User: The target is Protein yippee-like: LVCLPTFHSYLPRSHRTYSCVHCRAHLARHEELISKSFQGSHGRAYLFNSVVNVGCGPAEQRLLLTGLHSVADIFCESCKTTLGWKYEQAFESSQKYKEGKFIIEMSHMVKENGWD

The starting nanobody is: QVQLQESGGGLVQAGGSLRLSCTTSGFTSNPYAISWFRQAPGEEREFVGAIGWIRRYTDYADSVEGRFTISRDNAKNTFYLQMNSLKTEDTAVYYCARSLDDNLLSEYERFYDVWGQGTQVTVSS

Predicted structure:
């Protein structure tokens, strides 16, 4: 079970986007945001359907309050700051919607383009 | 098996208040979030707000924040949308919906698997 890195890409300027707080690399479009109600290590976290410009660490099994998961920590590909994690596998059927989805902690993002 | 039914819609003057109810029935094995959506004629359905079952987190669309409040009454298996300071642009059919997970308070309707039939709210000036 391999965590595939996301490709470096340029997000369209006309869309609302989220960028790395440290280096301002684009990370995600707002339209990919699934939920703002997750919890990370440092406060609230956002669940995204897809992200760009992130690298992944090795997948590890972790027993979470919602059951066993395989997750990979993710980091900004440009500046290597820690961002959150990717859900590789959820072993409980009720949690399978998370598979392939990305958590980015709110403290690691800034809103950029299109937020008028 | 799980069913949602909205009630409490009607005609109200601008500046007024109205409380909608979403009654749940049927068996569920997992905690879920309940969200309210609305749809005005000729428009797409839009997110209004949501509440998680266990963690009681709430989230609201910018257009209603500060005016609408979501709550629940476990004894009656009912969720409420309290709408205050109503405006004519709040006129819509209001729906409640159940998400797939307690922390899945999403603006996107694809993450909700059970929907009520809707209740009409009309705000006159």
């Amino acid at each position: 079970l391999v965590c595939l890195p996301t490709f470096h890409s340029y997000l369209p300027r006309s869309h609302r986007t989220y960028s790395c707080v440290h280096c301002r690399a684009h990370l995600a479009r707002h339209e990919e945001l699934i939920s703002k109600s997750f919890q990370g290590s440092h406060g609230r976290a956002y669940l995204f359907n897809s992200v760009v410009n992130v690298g992944c660490g090795p997948a590890e099994q972790r027993l979470l309050l919602t059951g066993l998961h395989s997750v990979a920590d993710i980091f900004c590909e440009s500046c290597k700051t820690t961002l959150g994690w990717k859900y590789e596998q959820a072993f409980e059927s009720s949690q399978k919607y998370k598979e392939g989805k990305f958590i980015i902690e709110m403290s690691h993002m800034v809103k950029e383009n299109g937020w008028d | 098996q799980v069913q949602l039914q909205e009630s409490g819609g009607g005609l109200v003057q601008a500046g007024g208040s109205l409380r909608l109810s979403c009654t749940t029935s049927g068996f569920t094995s997992n905690p879920y979030a309940i969200s309210w959506f609305r749809q005005a004629p000729g428009e797409e359905r839009e997110f209004v707000g949501a509440i998680g079952w266990i963690r009681r987190y709430t989230d609201y669309a910018d257009s209603v924040e500060g005016r609408f409040t979501i709550s629940r009454d476990n004894a009656k298996n009912t969720f409420y949308l309290q709408m205050n300071s109503l405006k004519t642009e709040d006129t819509a059919v209001y729906y409640c919906a159940r998400s797939l997970d307690d922390n899945l308070l999403s603006e996107y309707e694809r993450f909700y698997d059970v929907w009520g039939q809707g209740t009409q709210v009309t705000v006159s000036s």

Expert: Every structure and outcome here is a computational prediction, not an assay result.

User: Numbering each chain sequentially, binder Y57 in CDR2 rests against target S37. Is the Y57D variant a tighter or a looser binder than the start?

Expert: Tighter, as predicted, so it becomes the baseline. D57 still lies against S37, now hydrogen-bonds to it, and forms a salt bridge with target R44. A short, negative side chain probably suits this hydroxyl and positive charge.

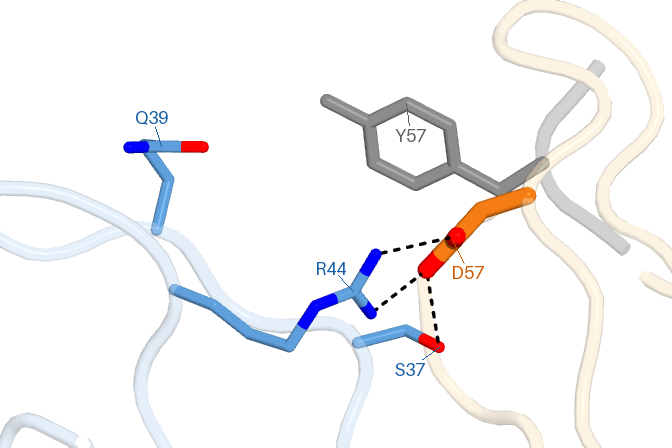
Y57D beside target S37, Q39 and R44, with the old side chain gray, the new one orange and target residues blue. The close-ups each come from a single predicted structure, whose polar contacts are dashed; the description keeps to bonds found in a majority of the models.

User: Binder F111 in CDR3 sits against target I34 and Y97. Does F111Y do anything to binding at all?

Expert: Not really; it is modelled as neutral, and the baseline stays. Tyrosine keeps the I34 contact, and losing Y97 apparently costs little.

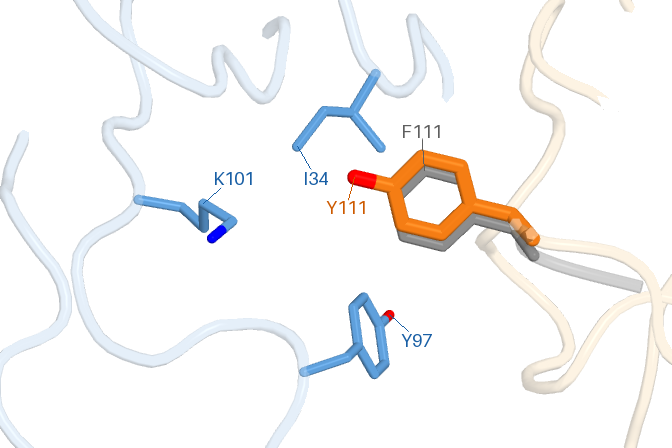
F111Y with target I34, Y97 and K101.

User: Binder R55 in CDR2 grazes target S37 and Q39, while L105 in CDR3 contacts target S37 and hydrogen-bonds through its backbone to S35. Does R55S+L105Y give better affinity?

Expert: No, far poorer predicted affinity, with no reliable placement of the binder. Tyrosine may crowd the backbone bond, but either substitution could be responsible.

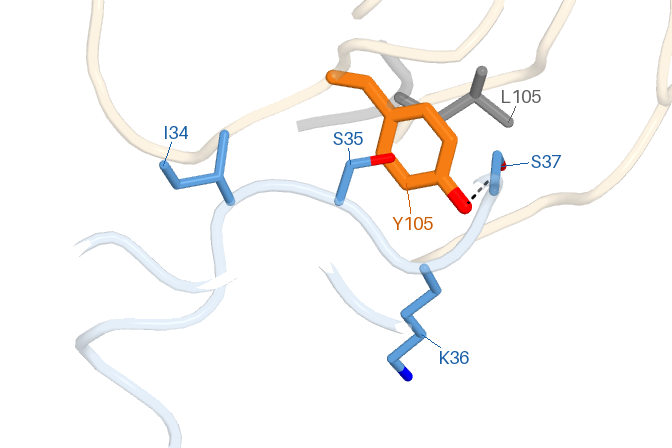
L105Y with target I34, S35, K36 and S37.

User: In CDR3, L100 has no consistent target contact, and Y108 hydrogen-bonds to the backbone of target E31. With L100P+Y108K, would binding remain the same?

Expert: No, it is predicted to increase greatly, and both substitutions join the baseline. P100 brushes target S94 and K108 keeps the E31 bond, though binder D62 loses its salt bridge to target R16. Proline may stiffen the loop, and lysine may suit the acidic E31, but their contributions cannot be separated.

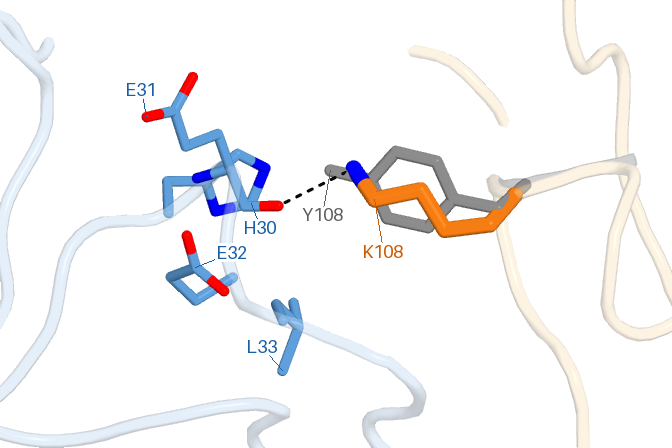
Y108K with target H30, E31, E32 and L33.

User: D101 in CDR3 hydrogen-bonds to target Q95 and Y97 and leans on the latter. D101E: good idea or bad idea for binding?

Expert: Bad idea; computed binding drops sharply. Glutamate keeps the Q95 bond and Y97 packing but loses the Y97 hydrogen bond, and binder D57 loses its links to target S37 and R44. The extra methylene probably misplaces the carboxylate against this target helix.

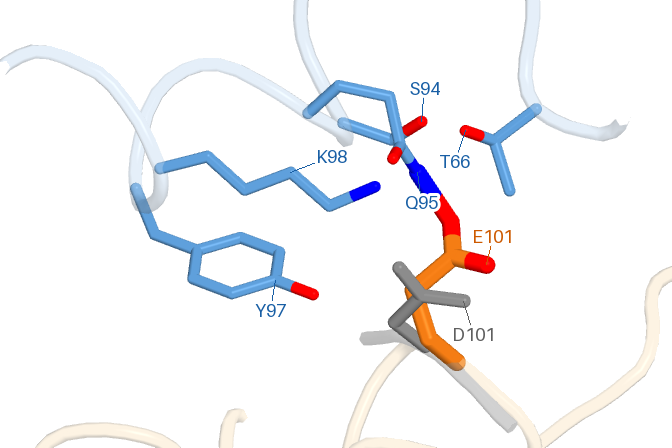
D101E with target T66, S94, Q95, Y97 and K98.

User: Binder D57 bonds to target S37 and R44, and binder P100 skims target S94. Is D57W+P100S likely to strengthen binding?

Expert: No, it is expected to weaken it greatly. W57 spreads over target S37, F38, Q39 and R44, S100 still skims S94, and binder S106 stops packing against target I34. Bulk seems a poor replacement for aspartate's polar bonds, although P100S may contribute.

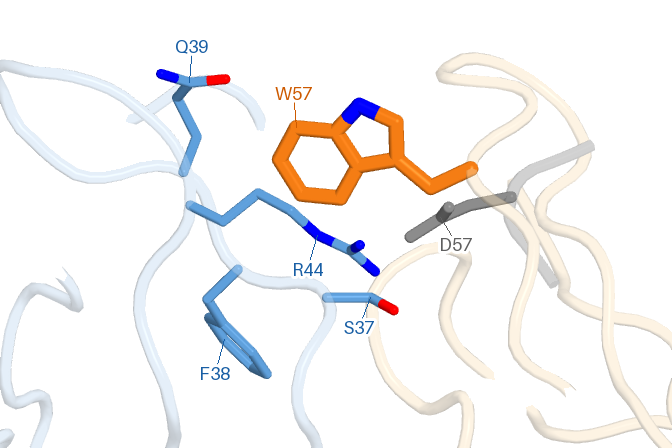
D57W with target S37, F38, Q39 and R44.

User: E107 in CDR3 lightly touches target H30 and I34. Is E107T tighter or looser than the baseline?

Expert: Looser, by prediction. Threonine retains only the faint I34 contact, but such marginal contacts do not clearly explain the loss.

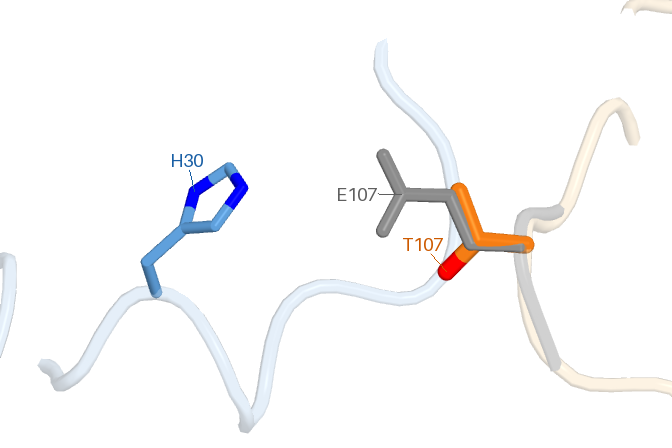
E107T with target H30.

User: S106 in CDR3 nestles against target I34 and hydrogen-bonds to its backbone. Does S106R affect binding at all?

Expert: Yes, it weakens predicted binding severely, leaving no dependable bound arrangement. Arginine is probably too large for a spot where serine approaches the target's main chain.

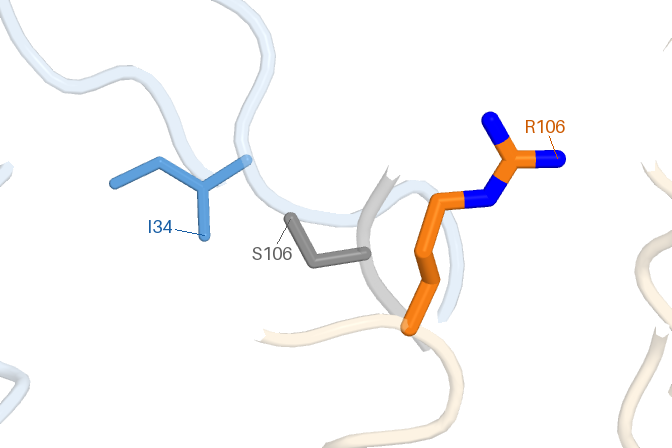
S106R with target I34.

User: Binder D101 bonds to target Q95 and Y97. Its CDR3 neighbor N103 contacts target S37 and F38, hydrogen-bonding to Y97 and, through its backbone, to S35. Does D101T+N103P improve affinity?

Expert: No, modelled affinity is far poorer, and the complex is too uncertain to assign contacts. Threonine removes a charge, while proline lacks both asparagine's amide and a backbone NH. Either could disrupt this hydrogen-bond network.

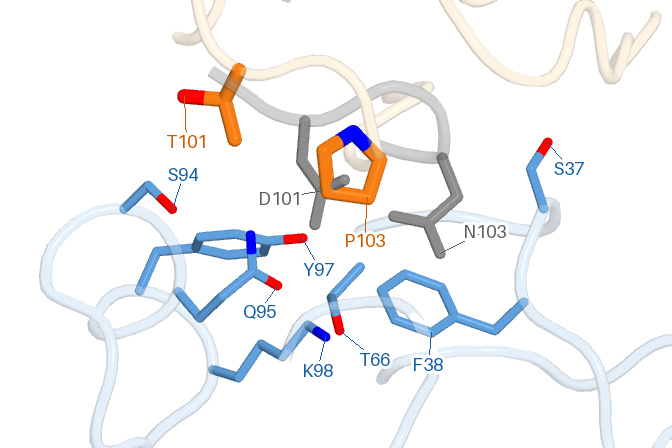
D101T+N103P with target S37, F38, Q95, Y97 and K98.

User: Binder P100 grazes target S94, and binder F111 rests on target I34. If P100N+F111W were the only difference from the baseline, would binding remain the same?

Expert: Yes, about the same in the prediction, so neither is kept. N100 still grazes S94, W111 reaches target Y97 as well as I34, and binder S106 loses its I34 packing. Both substitutions seem tolerated, though opposing effects could cancel.

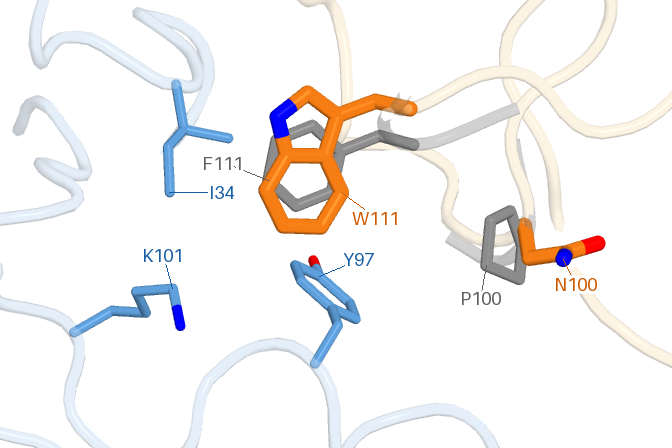
P100N+F111W with target I34, Y97 and K101.

User: Binder D57 pairs with target S37 and R44, and binder F111 with target I34. D57S+F111Y: good idea or bad?

Expert: Bad; predicted binding drops. Y111 holds on to I34, but S57 only brushes S37, without the hydrogen bond or salt bridge. Since F111Y alone is neutral on an earlier baseline, losing aspartate is the likelier cause.

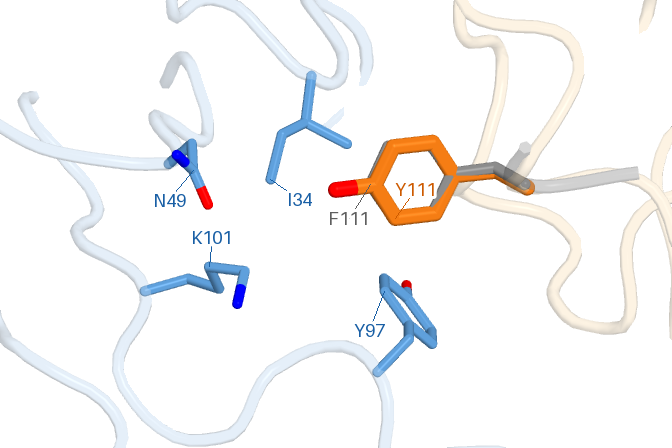
F111Y with target I34, N49, Y97 and K101.

User: Is F111M, replacing the binder's ring against target I34, likely to strengthen binding?

Expert: No, it is predicted to weaken it greatly. Methionine still meets I34, and binder D62 regains its salt bridge to target R16, so the contacts do not explain this. With tyrosine and tryptophan apparently tolerated, a flat aromatic ring may be what matters.

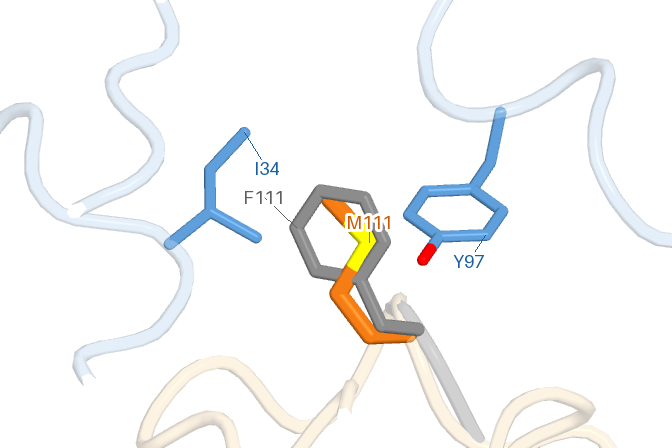
F111M with target I34 and Y97.

User: Binder R55 now hydrogen-bonds to the backbone of target S37, and L104 in CDR3 lies against target Y97. Is R55S+L104I tighter or looser?

Expert: Far looser as modelled, with no trustworthy docking geometry. Serine may not reach S37, and isoleucine's earlier branching may fit Y97 poorly. Both variants containing R55S fare badly, but neither isolates it.

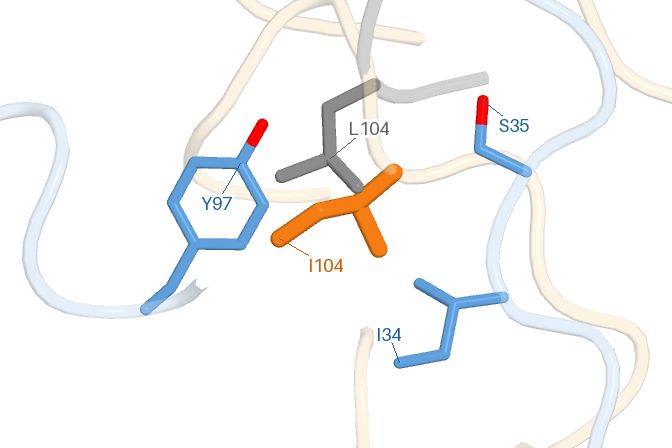
L104I with target I34, S35 and Y97.

User: Binder D101 engages target Q95 and Y97, while binder L105 engages target S35 and S37. Does D101T+L105I do anything to binding?

Expert: Yes, expected binding falls steeply, and no convincing complex emerges. Losing the carboxylate is a plausible cause, given the sensitivity to D101E, but branching near the backbone bond at 105 could also hurt.

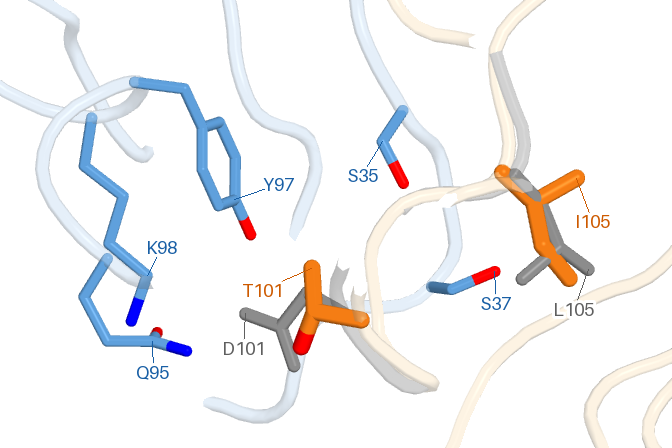
D101T+L105I with target S35, S37, Q95, Y97 and K98.

User: W53 in CDR2 makes no lasting target contact. Does W53S give better affinity than the baseline?

Expert: Yes, better predicted affinity, making this the new baseline. Serine makes no lasting contact either, so the contacts offer no explanation. Removing bulk might help CDR2 settle.

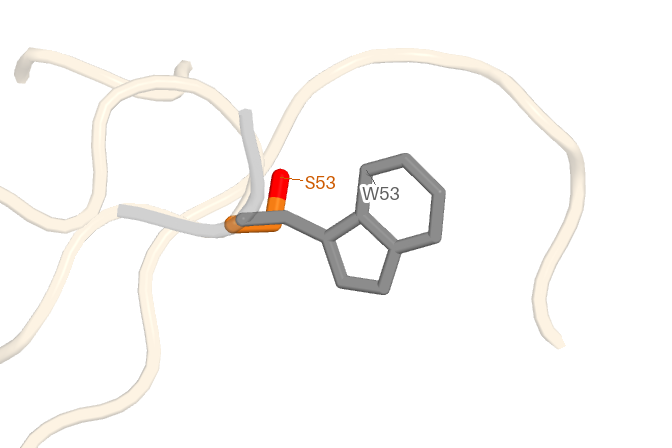
W53S, with no target residue close enough to draw.

User: Binder E107 just reaches target H30 and I34. With E107H, would binding remain the same?

Expert: Yes, computed binding holds roughly steady, and the baseline stands. Histidine keeps only a light touch on I34, as threonine does, so neither lost charge nor lost H30 contact seems enough to explain E107T.

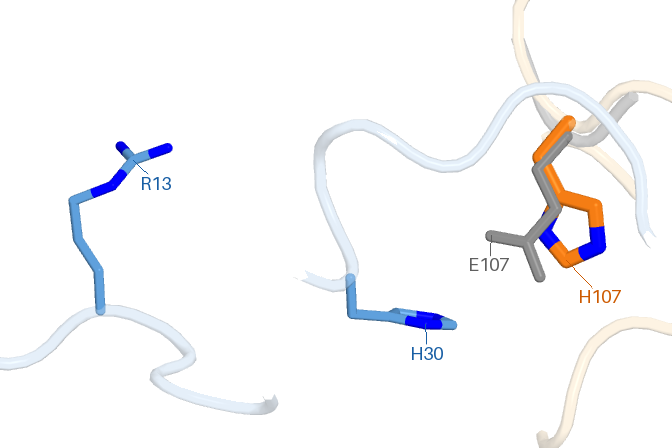
E107H with target R13 and H30.

User: Which design is best overall, and what does this target want?

Expert: Y57D+L100P+Y108K+W53S has a confidently modelled interface and is predicted to bind far better than the start: QVQLQESGGGLVQAGGSLRLSCTTSGFTSNPYAISWFRQAPGEEREFVGAIGSIRRDTDYADSVEGRFTISRDNAKNTFYLQMNSLKTEDTAVYYCARSPDDNLLSEKERFYDVWGQGTQVTVSS

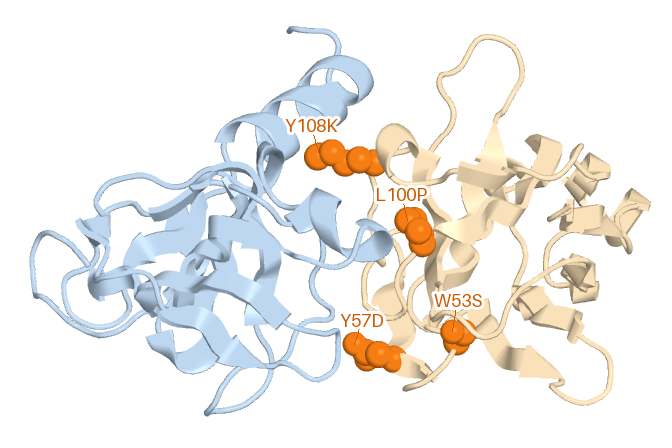
The final complex, with the target pale blue, the binder pale orange and side chains that differ from the start as orange spheres.

The predictions favor a CDR3 that spans the target's I34 to F38 loop and the helix around Y97. Binder D101 hydrogen-bonds to target Q95 and Y97 and, in the final model, forms a salt bridge with K98. Binder N103, L104 and L105 supply hydrogen bonds and close packing, although their substitutions appear only in pairs. Position 106 favors a small polar side chain and 111 an aromatic ring, both against target I34.

In CDR2, they favor aspartate at 57, facing target S37 and R44, and serine over tryptophan at 53. Binder R55 bonds to target S37, and binder D59 pairs with target K36. Back in CDR3, P100 and K108 are favored together, and 107 accepts glutamate or histidine better than threonine.

The predictions argue against lengthening D101, putting a bulky residue at 106, giving up the acid at 57 or the ring at 111, and disturbing the backbone bonds to target S35.